User: How does this 85-residue minibinder sit on its target, a putative quinol monooxygenase from Neisseriales?

Target: MSITVIATLGCQPGQRAALLPLLDALRRATLHEPGCLQYVPNLDPSAPDCVVMVEAWQDQAALDAHTASPHFQQFREQAAPLLASLDIRLLQPL

Starting design: DDEEIPEEDLEVIEEIREKAEERGYKFSYEYRKGILTLILKRGNRIKIYFADLRGSDPSKKSFFYPIGDTLYAHFRDKKAKIDLR

In silico complex, binder last:
């Protein structure tokens, strides 16, 4: 029913610092979404170009609303030139 | 509509599509404002890759590059490969 998301954002070299304020704005808006249970960006000390998102959503409809939201779409447009990759896993918590 | 992707870049994209589909991924892409975005989905996994096809430095034009489960590309004069384990 609930969904865990692990998303690894791979930045273009040297671009992680530029991504962080965009990600902060995204997080602030996302935490107001009714179905958002958790939305935590993490730095990986061994991977200076990566950010790992640990997210939890009430259900698939909540996740779908997030990806369709204006604040997510704005992030996508602003972050695209800073990113090399996104690797997203949708998981079911026990 | 921003543009057409150069024909030689389409060849690399097609190679990636074929290999991703062999591994069971559904493949799509977008090209907007000079940024190529590949979207690969398989079951509960989504992989997205970005490349700036209009890069100002000819020796750095295109790319993608390394990611977990490995994918390189490079584009100009080609060279790709994948293994979306």
């Amino acid at each position: 029913m609930s969904i865990t998301v692990i998303a690894t954002l791979g930045c273009q070299p040297g671009q992680r610092a530029a991504l962080l304020p965009l990600l902060d704005a995204l997080r602030r808006a996302t935490l107001h979404e009714p179905g958002c249970l958790q939305y935590v960006p993490n730095l990986d000390p061994s991977a200076p170009d990566c950010v790992v998102m640990v997210e939890a959503w009430q259900d698939q409809a909540a996740l779908d609303a997030h990806t369709a939201s204006p604040h997510f779409q704005q992030f996508r447009e602003q972050a695209a030139p800073l990113l090399a990759s996104l690797d997203i896993r949708l998981l079911q918590p026990l | 509509d921003d543009e057409e992707i150069p024909e030689e870049d389409l060849e690399v994209i097609e190679e990636i599509r074929e290999k991703a589909e062999e591994r069971g991924y559904k493949f799509s892409y977008e090209y907007r404002k000079g940024i190529l975005t590949l979207i690969l989905k398989r079951g509960n996994r989504i992989k997205i890759y970005f490349a700036d096809l209009r890069g100002s430095d000819p020796s750095k034009k295109s790319f993608f590059y390394p990611i977990g489960d490995t994918l390189y590309a490079h584009f100009r004069d080609k060279k790709a490969k994948i293994d979306l384990r």

Expert: The structures and binding outcomes here are all computed predictions, not measurements. The binder lays its third strand alongside a target strand. Binder Ile46, Ile48 and Phe50 make backbone hydrogen bonds with target Ile88, Leu86 and Ala84, respectively, and binder Asn44 extends the pairing to target Leu90 from the preceding loop. The Phe50 side chain covers a largely nonpolar target patch formed by Ala80 and Leu83 through Leu86.

Salt bridges flank this core. Binder Glu30 and Arg32 pair with Arg76 and Glu77 on a target helix, while binder Arg45 and Lys47 both reach target Asp87.

User: This design is the parent sequence for round 1. What does E30Y+N44Q+R45Y+F50M do to its affinity?

Expert: It lowers predicted affinity sharply, so the parent sequence stays. The binder's new tyrosines give up salt bridges to target Arg76 and Asp87, though Tyr30 still hydrogen-bonds to Arg76. Binder Gln44 drops one hydrogen bond to target Leu90, and Met50 misses target Ala80. Any of these losses could contribute.

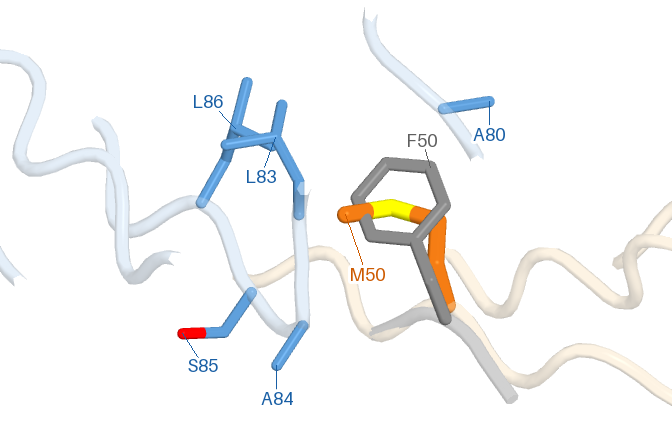
F50M beside target Ala80 and Leu83 through Leu86, with the old side chain gray, the new one orange and target residues blue. Here and below, any dashes link polar atoms that lie close in one sampled model; the discussion ignores those that don't recur across predictions.

User: Does K47Y render the binder less effective?

Expert: No, it is predicted to be more effective, and the edit joins the parent sequence. On the binder's third strand, Tyr47 rests against target Asp87 where lysine made a salt bridge. Binder Asp69 also ceases to sit near Asp87, while binder Asn44 loses its packing against target Leu90. Less repulsion between the aspartates may help, and binder Arg45 still supplies a countercharge.

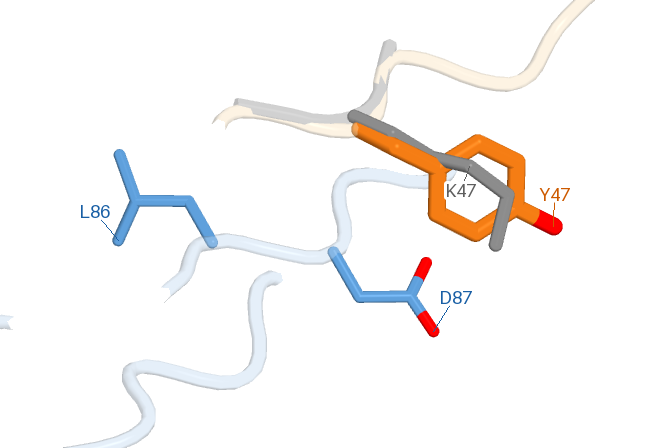
K47Y beside target Leu86 and Asp87.

User: Does Y31H+F50Y+S56A improve complementarity at the interface?

Expert: Yes, modelled binding improves, and all three edits carry forward. Binder Tyr50 keeps the backbone bond and most of phenylalanine's footprint, giving up target Leu86, while binder Ile35 gains contact with target Pro81. Binder positions 31 and 56 make no lasting target contact before or after. That makes Tyr50 a plausible contributor, but this round does not isolate it.

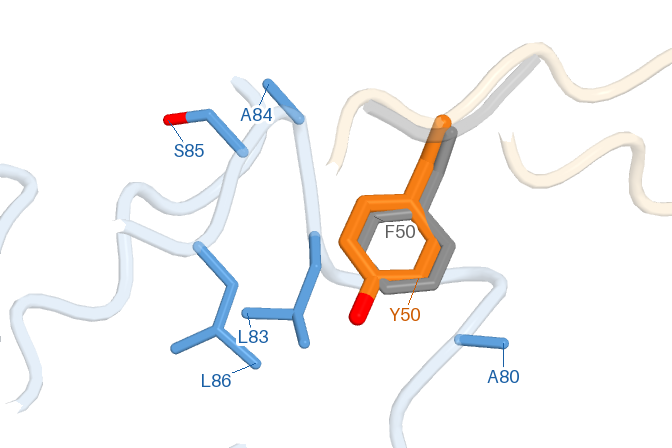
F50Y with target Ala80 and Leu83 through Leu86.

User: What does I35V do to affinity?

Expert: Nothing meaningful; predicted affinity holds steady, and the parent sequence keeps Ile35. From the binder's second strand, either side chain reaches Ala80 and Pro81 on the target helix, so isoleucine's extra carbon appears dispensable.

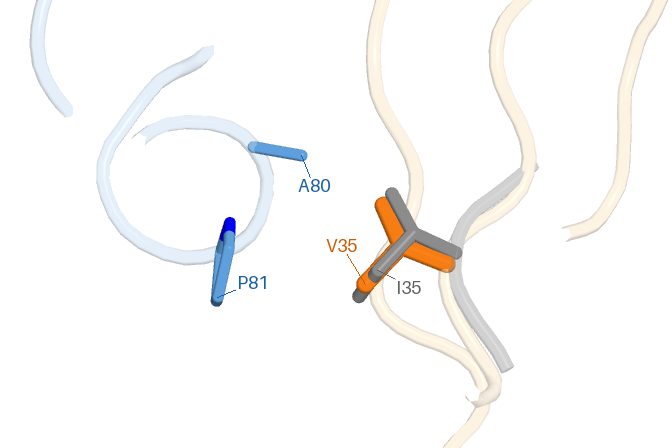
I35V beside target Ala80 and Pro81.

User: Does N44H+I46V+Y49V+Y50F make the binder less effective?

Expert: Yes, it is predicted to be less effective, and the edits are dropped. Binder His44 lies against target Leu90 but lacks asparagine's additional hydrogen bond. Binder Val49 only grazes target Ala84 and Ser85, whereas tyrosine rested on Ser85. Binder Val46 still meets target Ile88, and Phe50 regains target Leu86. The losses at 44 and 49 are reasonable suspects, though neither is tested alone.

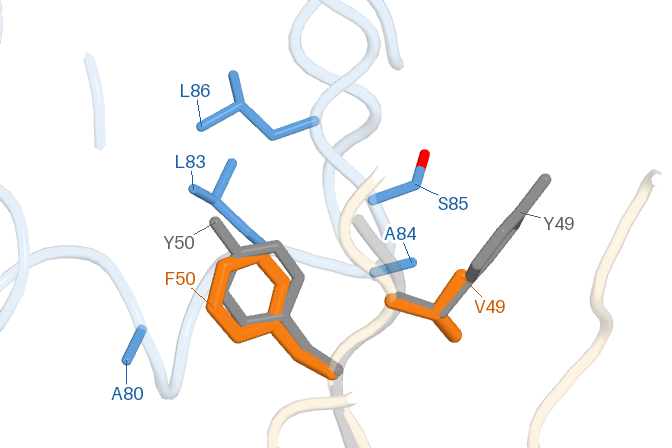
Y50F and Y49V near target Ala80 and Leu83 through Leu86.

User: In round 6, does K33Y+R45L+Y49Q+Y50M improve the fit to the target?

Expert: No, computed binding worsens greatly, leaving the parent sequence unchanged. Two salt bridges disappear, from the binder's loop residue Lys33 to target Glu77 and from its Arg45 to target Asp87. The replacements touch target Glu77 and Arg89 but carry no charge. Binder Gln49 scarcely reaches target Ser85, and Met50 loses target Ala80 and Ser85. Poorer charge pairing and thinner packing may both matter.

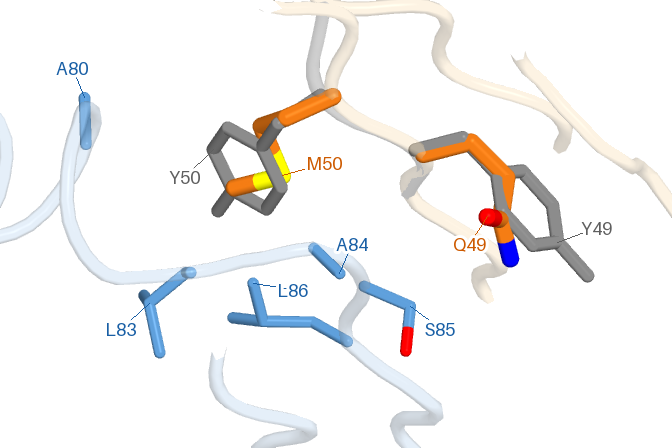
Y50M and Y49Q near target Ala80 and Leu83 through Leu86.

User: What does I46R do to the binder's affinity?

Expert: It lowers predicted affinity, so Ile46 stays. Binder Arg46 retains both the backbone bond and the packing with target Ile88, so the contacts do not explain the drop. Possibly a branched, nonpolar residue suits this strand and its hydrophobic neighbor better than a flexible, charged one.

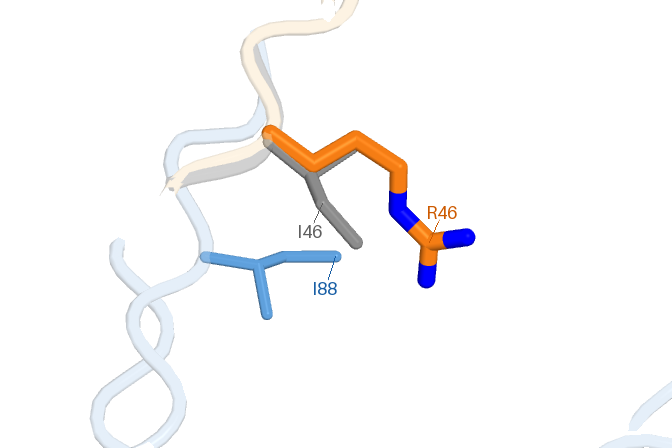
I46R opposite target Ile88.

User: Does K33M+I46M+Y50I leave the binder less effective?

Expert: Yes, weaker binding is predicted, and none of these edits is kept. Binder Met33 cannot form the salt bridge to target Glu77, although Met46 preserves the contacts with target Ile88. Binder Ile50 packs against only target Leu83 and Leu86, and binder Ile35 loses target Pro81. The missing charge and reduced coverage could each contribute.

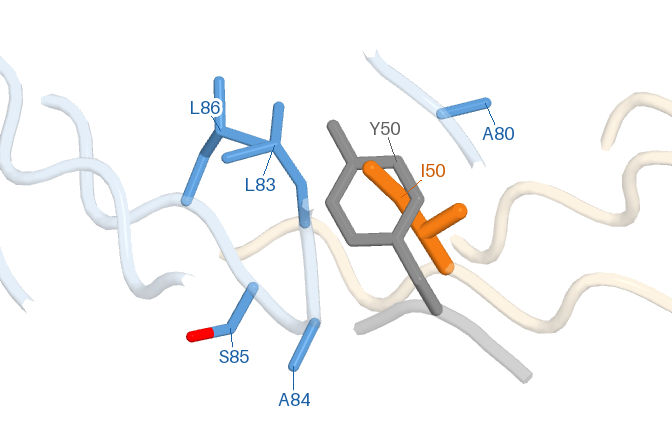
Y50I with target Ala80 and Leu83 through Leu86.

User: What effect does I48F have on affinity?

Expert: Predicted affinity stays about the same, so the parent sequence retains Ile48. Binder Phe48 keeps its contacts with target Leu86 and extends to target Ile88, but binder Ile46 stops packing there. The ring seems to redistribute the packing without adding much.

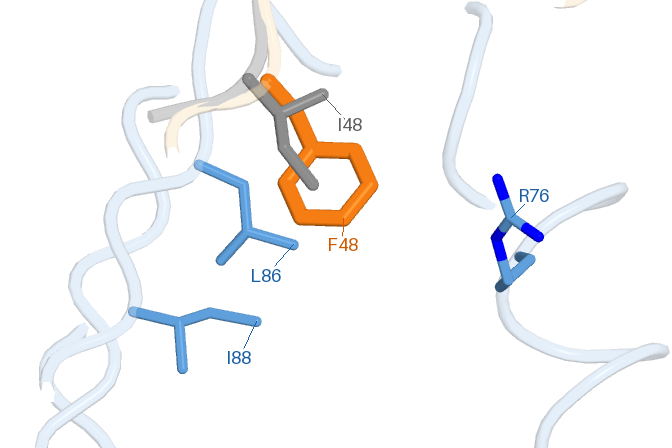
I48F among target Arg76, Leu86 and Ile88.

User: What does P6E+Y47K+Y50F do to affinity in round 10?

Expert: Nothing meaningful in the predictions, and the parent sequence stands. Binder position 6 has no stable target contact either way. Binder Lys47 leans on target Asp87 without recovering its original salt bridge, Phe50 adds target Leu86, and Ile46 loses its packing on target Ile88. Neither tyrosine looks indispensable in this combination.

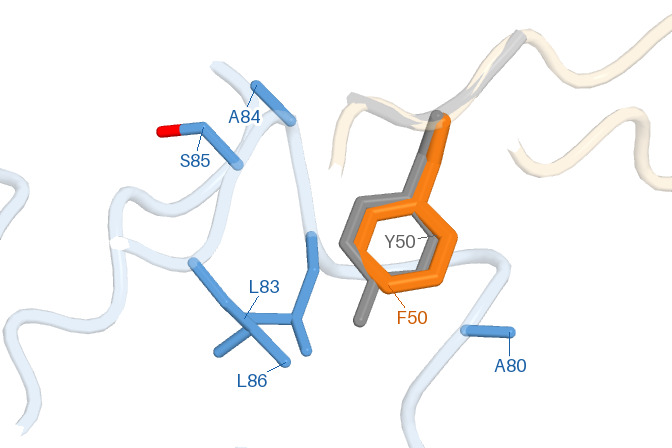
Y50F with target Ala80 and Leu83 through Leu86.

User: Does I5L render the binder less effective?

Expert: No, it is expected to be about equally effective, and the edit is not adopted. Neither residue at this binder loop position holds a contact with the target, which fits the neutral result.

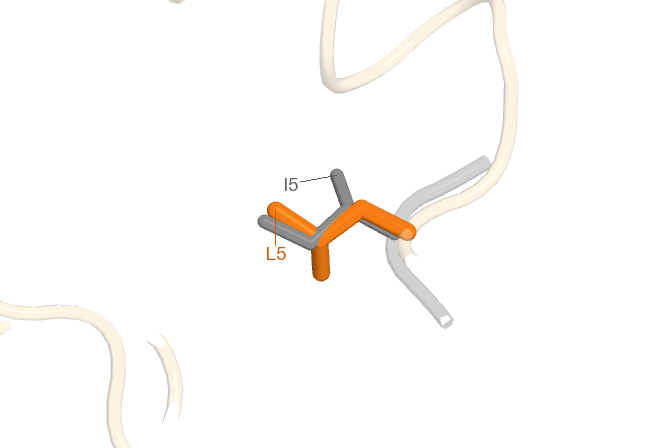
I5L, with no target residue close enough to be drawn.

User: Does R45Y+I46Q+Y47K+I48S improve complementarity?

Expert: No, predicted binding becomes far worse, and the set is discarded. Binder Tyr45 replaces the salt bridge to target Asp87 with a hydrogen bond and packing, while Lys47 hardly reaches that aspartate. Binder Gln46 still contacts target Ile88, but Ser48 no longer packs against target Leu86, which binder Tyr50 now touches. The backbone bonds survive, suggesting that strand pairing also needs support from suitable side chains.

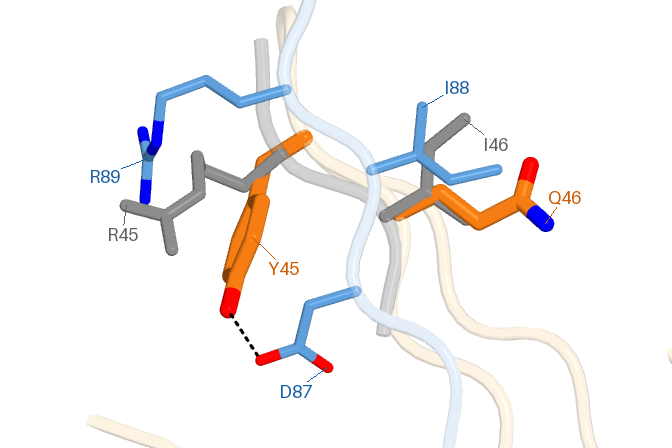
R45Y and I46Q beside target Asp87, Ile88 and Arg89.

User: What does R45K+Y47E+Y50L do to affinity for the target?

Expert: It lowers predicted affinity greatly, so the parent sequence remains. This variant cannot be placed reliably on the target, leaving its contacts unknown. Binder Glu47 might repel target Asp87, which tyrosine rested against, and Leu50 lacks the ring that covered the target's Ala80 patch, but both explanations are conjecture.

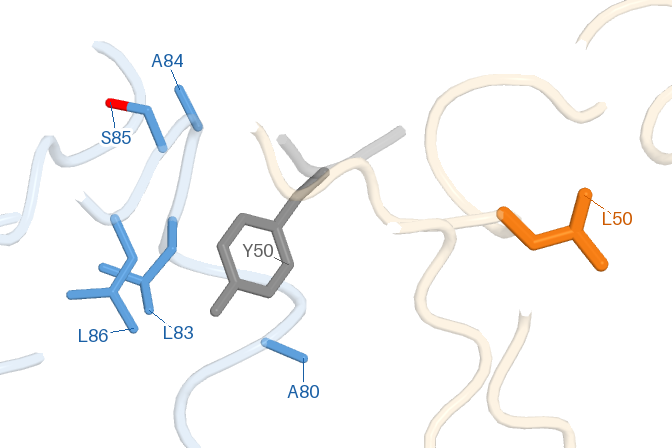
Y50L, with the variant laid onto the parent sequence's pose, near target Ala80 and Leu83 through Leu86.

User: Does E30L+R32G+Y49L+Y50H make the binder less effective?

Expert: Yes, far less effective by prediction, and nothing carries forward. Binder Leu30 loses the salt bridge to target Arg76, Gly32 loses a faint contact with target Glu77, and Leu49 only brushes target Ala84 and Ser85. Binder His50 keeps its backbone bond but packs against target Leu83 alone. The binder's unedited Lys33 and Ile35 also lose their hold on the target helix, so that whole flank appears to loosen.

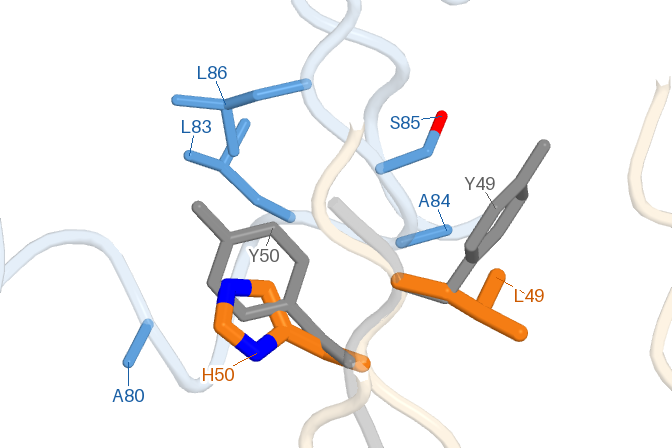
Y50H and Y49L near target Ala80 and Leu83 through Leu86.

User: Does E18K+I35V+Y47K+I48F improve the fit at the interface?

Expert: Yes, modelled binding improves, and this becomes the parent sequence. Binder Val35 maintains contact with target Ala80 and Pro81, and Lys47 with target Asp87. Binder Phe48 spans target Leu86 and Ile88, again taking over packing from binder Ile46. Position 18, in the binder's first helix, makes no steady contact before or after. I35V and I48F are each neutral alone, and the contacts do not reveal whether the gain comes from E18K, Y47K or the combination.

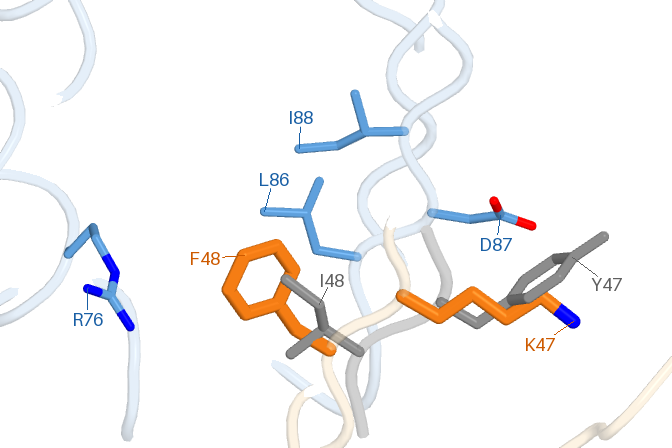
I48F and Y47K among target Arg76, Leu86, Asp87 and Ile88.

User: What does R32Y+K33Y+K47Y+Y50V do to affinity?

Expert: It lowers predicted affinity steeply, and the edits are set aside. Replacing binder Arg32 removes a like charge near target Arg76, but Tyr32 and Tyr33 merely skim target Glu77, and the Lys33 salt bridge is gone. Binder Tyr47 still meets target Asp87. Binder Val50 packs against only target Ala80, while binder Val35 and Asn44 lose packing on target Pro81 and Leu90. The lost salt bridge and smaller footprint at 50 are plausible causes.

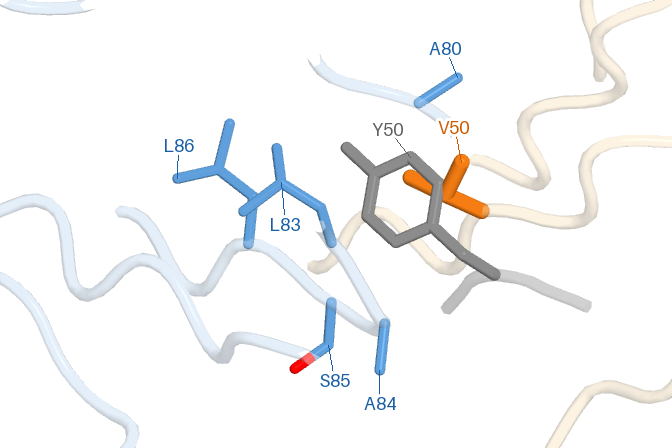
Y50V with target Ala80 and Leu83 through Leu86.

User: Which design comes out best overall?

Expert: The round 15 design, which has a confidently modelled interface and is predicted to bind far better than the start. It carries E18K+Y31H+I35V+I48F+F50Y+S56A, with position 47 back to lysine.

Final design: DDEEIPEEDLEVIEEIRKKAEERGYKFSYEHRKGVLTLILKRGNRIKFYYADLRGADPSKKSFFYPIGDTLYAHFRDKKAKIDLR

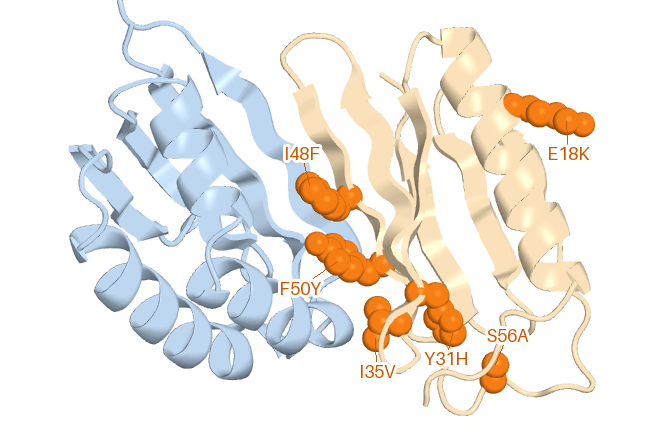
The final complex, with the target pale blue, the binder pale orange and side chains that differ from the start as orange spheres.

User: What does this target want from a binder?

Expert: The predictions favor a strand that pairs with target Ala84 through Leu90 using binder positions 44, 46, 48 and 50. They favor tyrosine or phenylalanine at 50 to cover the target's Ala80 patch, isoleucine or phenylalanine at 48 against target Leu86, and isoleucine at 46. Binder Asn44 adds a hydrogen bond, Tyr49 covers target Ser85, and either isoleucine or valine at 35 meets target Ala80 and Pro81.

Around that core, the favored design pairs binder Glu30, Lys33 and Arg45 with target Arg76, Glu77 and Asp87. Binder position 47 accepts lysine or tyrosine, depending on context.

The predictions argue directly against arginine at binder position 46. They also disfavor removing those salt bridges, shrinking 48 or 49, or replacing the six-membered ring at 50, though that evidence comes only from combined edits.